The target is a TfoX N-terminal domain-containing protein from Terriglobia.

Target sequence: MPNKKEYLEFVTDWLAPLGEISERGMMGGHVLYCDGVVFALVANNVLYLKADDVTRPRFEALGLGPFRPFPDNPGTMQFHLPPAEFFEDSEVMEEWGWAAVEVGRRAQAKRKPKGPRGRKKK

Starting binder: SEEEVLKKVDKLVEEDDYKGAFEVLFAVSDQELASKVFRRMVEYKIEKARINKKEALEKLYEKGGKEFADSKLLDDEDIKQIFKIFESELEKNQ

Folding the sequences together gives this model.
Amino acid sequence: MPNKKEYLEFVTDWLAPLGEISERGMMGGHVLYCDGVVFALVANNVLYLKADDVTRPRFEALGLGPFRPFPDNPGTMQFHLPPAEFFEDSEVMEEWGWAAVEVGRRAQAKRKPKGPRGRKKK
Amino acid sequence: SEEEVLKKVDKLVEEDDYKGAFEVLFAVSDQELASKVFRRMVEYKIEKARINKKEALEKLYEKGGKEFADSKLLDDEDIKQIFKIFESELEKNQ
């Protein structure tokens, strides 16, 4: 099921306090970036937040399951459902959203920049 | 169409343009077609290089998946996770 434009706009507007939010289509869904850092994805009109070993226990403790890209495949990616209050409470959004951005920053720090897209420290 | 996608992938893999082949793979939204594209890439690499499936997957990751991640669509860990999922799709037909 393709993502609705209205849903993507709502999600992007809601996430705007985190930074500059952008998106890119991939495999029928959308990958979300905060200041050029991958931190979320939207698939089938559902937002998922990037997780790693640091943050995954928090999602698991609340039963916030991972994204399954293919219905008939048990394989998952480490992008998890946000907590129920995420779209109701901006403080919950900022806490969980920023944690996802930090996951993306940790992942990016492990990778060497190539070409002109190297991150500049300010 | 499926035929057009597979012909495009065949040409890219023949030219050793694995980054381009992964771009085609990740542009496909139909799960069945995506699995066919990935299988085609693996089978081609096995035949051309005369290597086993594990070696073919490792080479496809190094030659294509990492370069695709460097274009910042997804990071290395995300690509590894998708590779595992596509690998498990190959096993479903065994």
């Amino acid at each position: 099921m393709p993502n609705k434009k209205e849903y993507l706009e709502f999600v992007t507007d809601w996430l705007a306090p985190l930074g500059e939010i952008s998106e890119r289509g991939m495999m029928g869904g959308h990958v979300l970036y905060c200041d050029g850092v991958v931190f979320a994805l939207v698939a089938n009109n559902v937002l998922y937040l990037k997780a790693d070993d640091v943050t995954r226990p928090r999602f698991e403790a609340l039963g916030l399951g991972p994204f399954r890209p293919f219905p008939d495949n048990p394989g998952t990616m480490q992008f998890h459902l946000p907590p129920a209050e995420f779209f109701e409470d901006s403080e919950v959004m900022e806490e969980w959203g920023w944690a996802a951005v930090e996951v993306g920053r940790r992942a990016q720090a492990k990778r060497k920049p190539k070409g002109p897209r190297g991150r500049k420290k300010k | 169409s499926e035929e057009e996608v597979l012909k495009k992938v065949d040409k890219l893999v023949e030219e050793d343009d694995y980054k381009g082949a992964f771009e085609v793979l990740f542009a496909v939204s139909d799960q069945e077609l995506a699995s066919k594209v990935f299988r085609r890439m693996v089978e081609y690499k096995i035949e051309k290089a005369r290597i086993n499936k594990k070696e073919a997957l490792e080479k496809l990751y190094e030659k294509g998946g990492k370069e695709f991640a460097d274009s910042k669509l997804l990071d290395d860990e995300d690509i590894k996770q998708i590779f595992k999922i596509f690998e498990s799709e190959l096993e479903k037909n065994q």

None of these binders has been made or tested; all structures and binding effects are predictions.

Trial 1 changes Q to E at binder position 31, and the predicted verdict is neutral for binding. This residue in helix 3 rests against target F70 either way. Glutamine and glutamate have nearly the same shape, so the contact seems indifferent to the added charge. The starting binder remains the current lead.

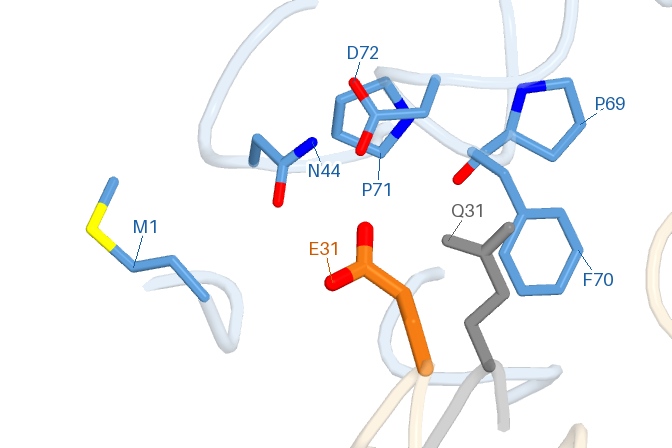
Q to E at position 31, with the old side chain gray, the new one orange and target residues, including P69 and F70, blue. Dashes in these pictures mark polar contacts in a single prediction; the text counts only contacts that most of the models share.

Trial 2 combines S to A at position 71, D to E at 78 and E to D at 89, a set predicted to be strongly unfavorable for binding. In the lead, S71 grazes target R24, D78 forms a salt bridge with target K50, and E89 hydrogen-bonds to target N73. Altering the acids' reach could upset that geometry, but the variant cannot be placed reliably, and no single edit can be blamed.

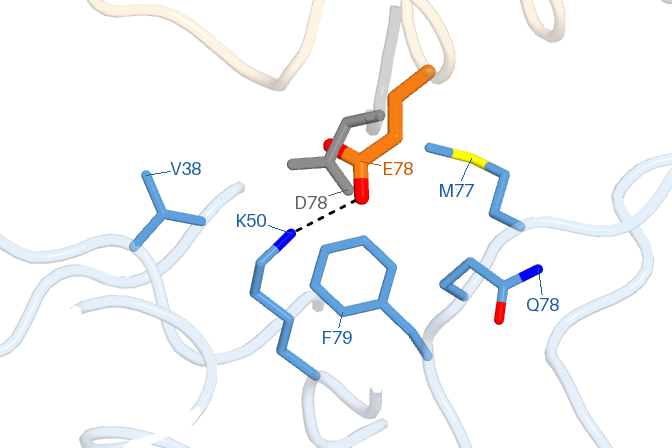
D to E at position 78, near target K50, M77 and F79.

Trial 3 evaluates F to I at position 86, and the result is expected to bind much more loosely than the current lead. F86, in helix 5, lies against target M27 and F70. The variant has no dependable binding mode, but a shorter, branched side chain plausibly cannot replace the ring's broad surface.

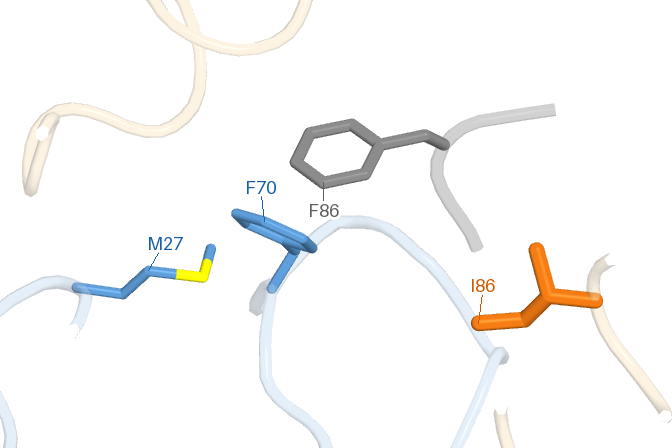
F to I at position 86, overlaid on the earlier pose with target M27 and F70.

When trial 4 models F to M at position 26, I to T at 82 and E to F at 89, the complex is greatly destabilized. Originally, binder F26 meets target M26 and M27, I82 meets target M77, and E89 bonds to target N73. Nonpolar packing and a polar contact are altered together, and the new placement is too uncertain to separate their effects.

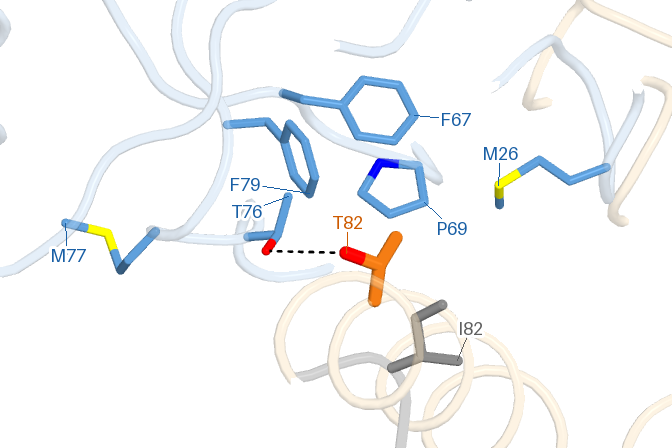
I to T at position 82, with target residues including M26, M77 and F79.

For trial 5, E to R at position 89, predicted affinity shows no real departure from the current lead. The hydrogen bond to target N73 gives way to a salt bridge with target D72 and packing against target F70. It looks like an even trade, and the edit is not kept.

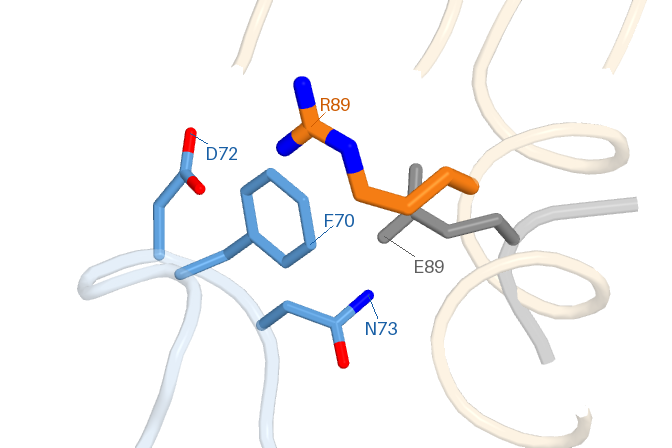
E to R at position 89, beside target F70, D72 and N73.

Trial 6 changes L to M at position 74, and the computed verdict is strongly destabilizing. L74, in the loop between helices 4 and 5, nestles against target M26 and V31. No trustworthy pose emerges with methionine. Both residues are hydrophobic, so leucine's compact, branched shape may be what matters.

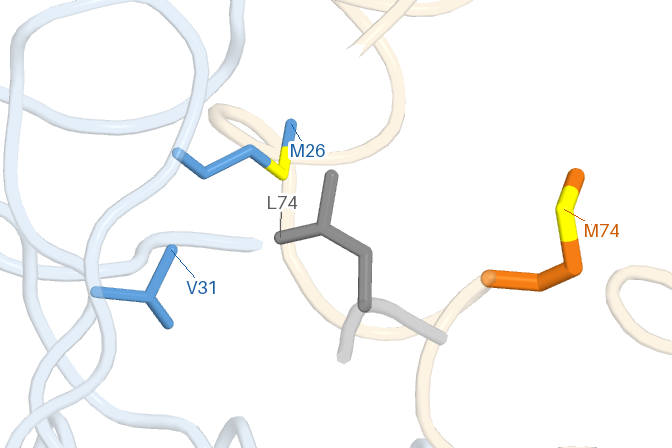
L to M at position 74, overlaid on the earlier pose with target M26 and V31.

Trial 7 makes Q to T at position 81, S to Q at 88 and K to T at 92, which together are predicted to be unfavorable. Binder Q81 lies against target M77 and Q78 and hydrogen-bonds to the latter's backbone, while S88 bonds to target N73 and K92 to the backbone of target D72. The threonines may lack the reach, though three simultaneous edits and an uncertain pose leave that a guess.

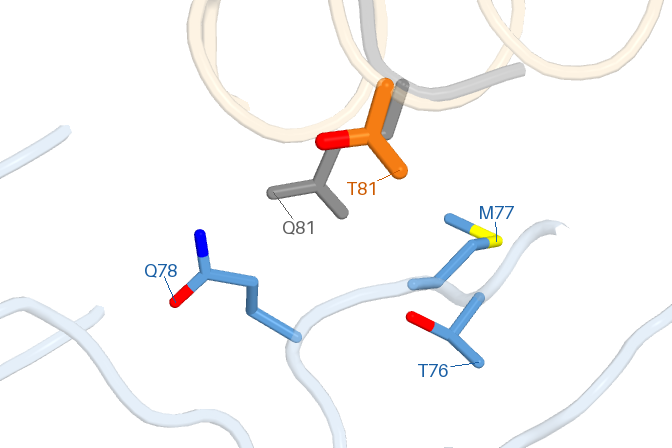
Q to T at position 81, overlaid on the earlier pose with target T76, M77 and Q78.

Trial 8 evaluates V to I at position 13, giving a binder predicted to be about as tight as the current lead. This helix 1 position makes no consistent target contact with either side chain, so an extra carbon presumably matters little. The lead is unchanged.

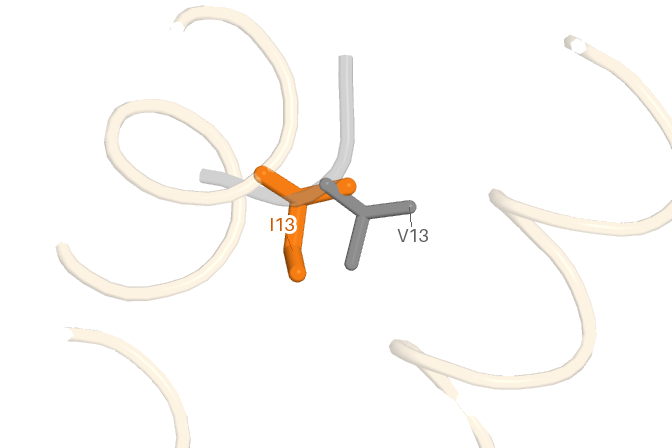
V to I at position 13, with no target residue close enough to show.

When trial 9 models D to N at position 30, L to G at 73 and S to K at 88, the complex is stabilized. Binder N30 now brushes target M27 and G28. G73 gives up leucine's packing against target R24 and M26 and its backbone bond to target Y33, and only grazes target V38. K88 leans on target N73 instead of hydrogen-bonding to it. Elsewhere, binder D70 and E77 gain packing against target R111 and Q78, respectively. These mixed changes don't clearly explain the gain or credit any one edit. All three enter the current lead.

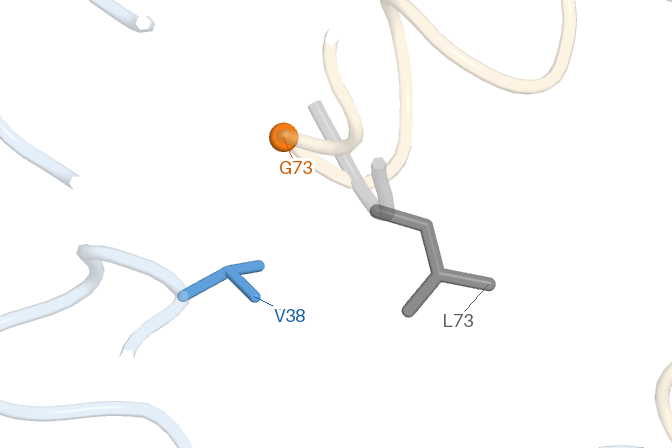
L to G at position 73 near target V38, with the old binder overlaid on the new pose.

For trial 10, A to Y at position 34, predicted affinity declines from the current lead. A34, in helix 3, touches target M27. Tyrosine keeps that contact and reaches target F70, while binder D70 loses its packing against target R111. The bulky ring may shift how the binder sits, costing more than the added contact returns.

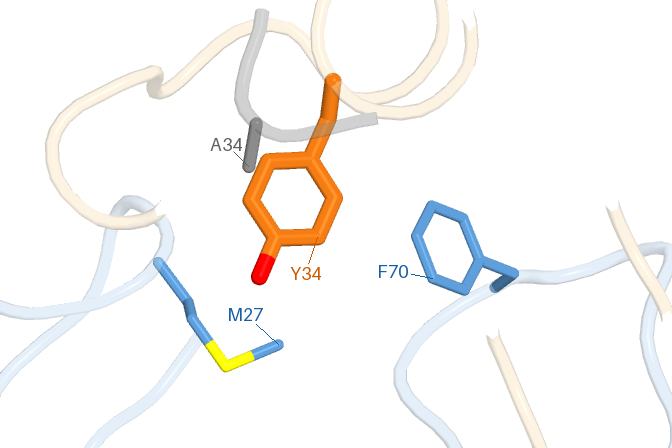
A to Y at position 34, beside target M27 and F70.

Trial 11 changes I to A at position 85, and the predicted verdict is destabilizing. From helix 5, I85 fits against the target loop at P69, F70, G75 and T76. Alanine retains the backbone hydrogen bond to target N73 but packs only against F70, probably leaving this nook underfilled.

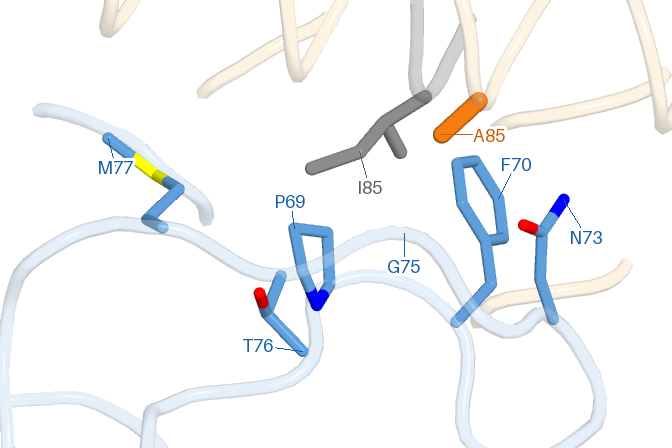
I to A at position 85, with target residues including P69, F70, G75 and T76.

Trial 12, I to F at position 82, is predicted to be favorable for binding. I82 touches target M27 and M77. Phenylalanine keeps only M27, while nearby binder I85 picks up M77. The larger ring may let helix 5 settle better against these flexible methionines, although the contacts alone don't establish that. F82 joins the current lead.

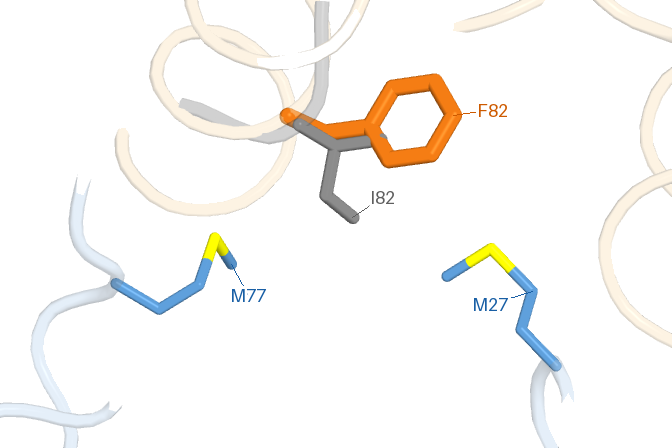
I to F at position 82, beside target M27 and M77.

Trial 13 evaluates A to E at position 34, and the modeled binder is looser than the current lead. Glutamate still touches target M27 and adds a hydrogen bond to the backbone of target G28. However, binder F26 and V28 lose their backbone bonds to target M27, with F26 pairing with target M26 instead. As with tyrosine, a larger side chain here seems to disturb the surrounding fit.

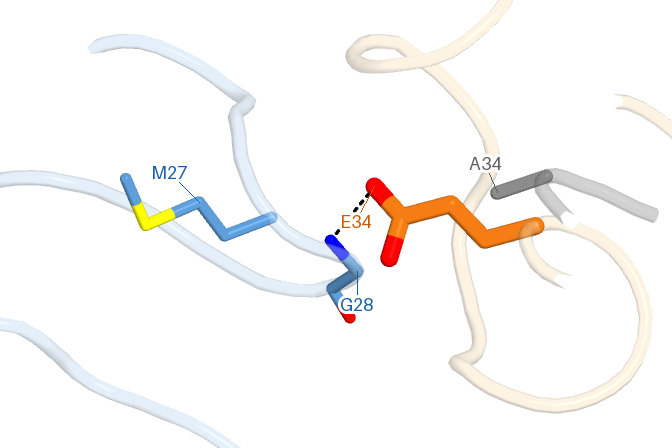
A to E at position 34, beside target M27 and G28.

When trial 14 models K to E at position 72, the complex becomes more stable. K72, in helix 4, holds a positive charge close to target R24. Glutamate forms a salt bridge there, adds packing against target M26 and keeps the backbone hydrogen bond to target Y33. Turning repulsion into attraction is the likely explanation, and E72 is carried forward.

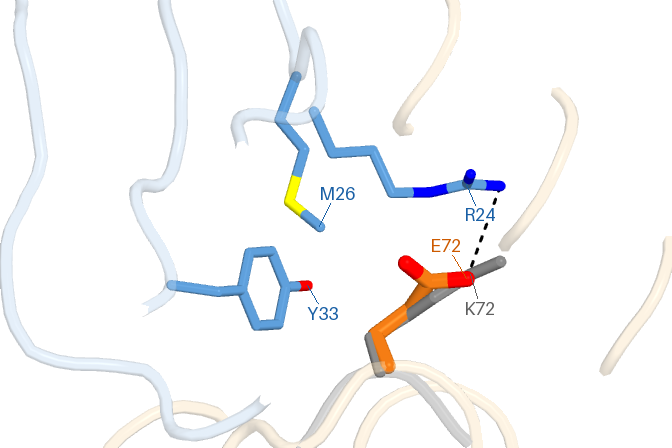
K to E at position 72, with target R24, M26 and Y33.

For trial 15, I to T at position 85, computed affinity falls far below the current lead. Threonine still meets target P69 and F70 and keeps the backbone bond to N73, but loses G75, T76 and M77. Taken with alanine, this suggests the site needs nonpolar bulk, and a hydroxyl may be an added liability.

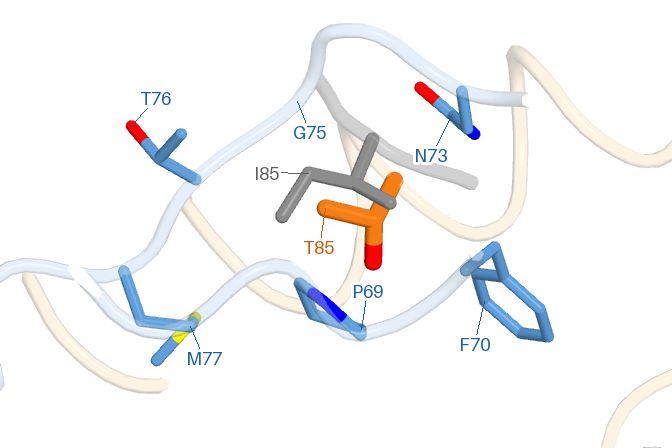
I to T at position 85, with target residues including P69, F70, T76 and M77.

Trial 16 changes F to W at position 26, with a predicted verdict of neutral. In helix 2, tryptophan preserves the packing against target M26 and M27 and adds a hydrogen bond to the backbone of target G25. Binder E72 and L74 lose contact with target M26, however, which may cancel the benefit. F26 stays.

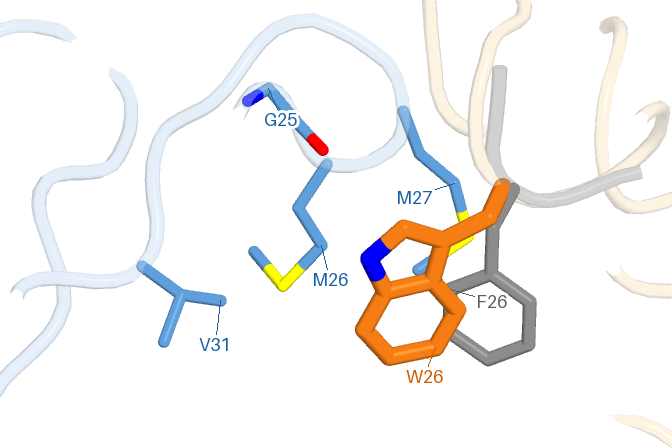
F to W at position 26, with target G25, M26, M27 and V31.

Trial 17, E to Y at position 32, is expected to be favorable for binding. The glutamate in helix 3 only skims target F70, whereas tyrosine packs against it. Binder D75 and D78 also gain hydrogen bonds to target Q78. An aromatic ring probably suits F70 better than a carboxylate does, and Y32 is kept.

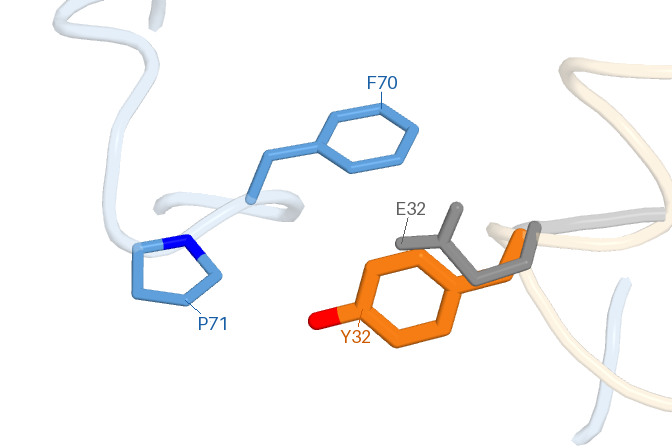
E to Y at position 32, beside target F70 and P71.

That variant is the best overall, carrying N30, Y32, E72, G73, F82 and K88. It is predicted to bind far better than the start, with a confidently modeled interface.

Final binder: SEEEVLKKVDKLVEEDDYKGAFEVLFAVSNQYLASKVFRRMVEYKIEKARINKKEALEKLYEKGGKEFADSEGLDDEDIKQFFKIFEKELEKNQ

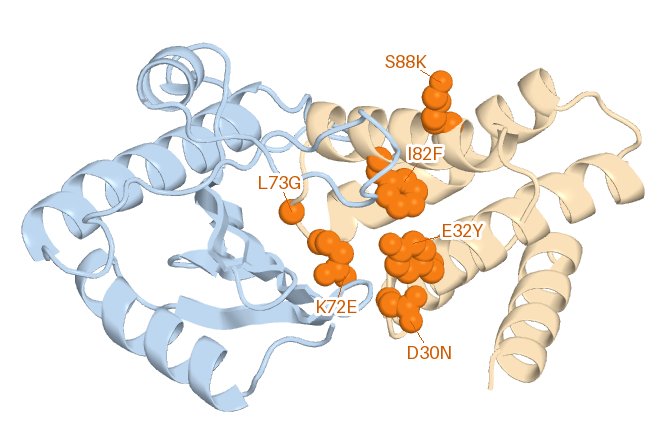
The final complex, with the target pale blue, the binder pale orange and side chains that differ from the start as orange spheres.

The predictions favor a binder that covers target M26, M27, F70 and M77 with well-fitted hydrophobic side chains. On the binder, that means aromatics at 26, 32, 82 and 86, leucine at 74, isoleucine at 85 and a small alanine at 34. Around this core, they favor complementary charges, most clearly binder E72 opposite target R24. The model also pairs binder D75 and D78 with target K50, D70 with target R111 and K92 with target D72, and bonds binder Q81 to the backbone of target Q78, though no trial isolates these.

The predictions argue against shrinking binder I85, enlarging A34, trading L74 for methionine or F86 for isoleucine, and facing target R24 with a positive charge. Judge any new hydrogen bond or salt bridge by what it displaces, since those added at binder positions 26, 34 and 89 bring no predicted gain.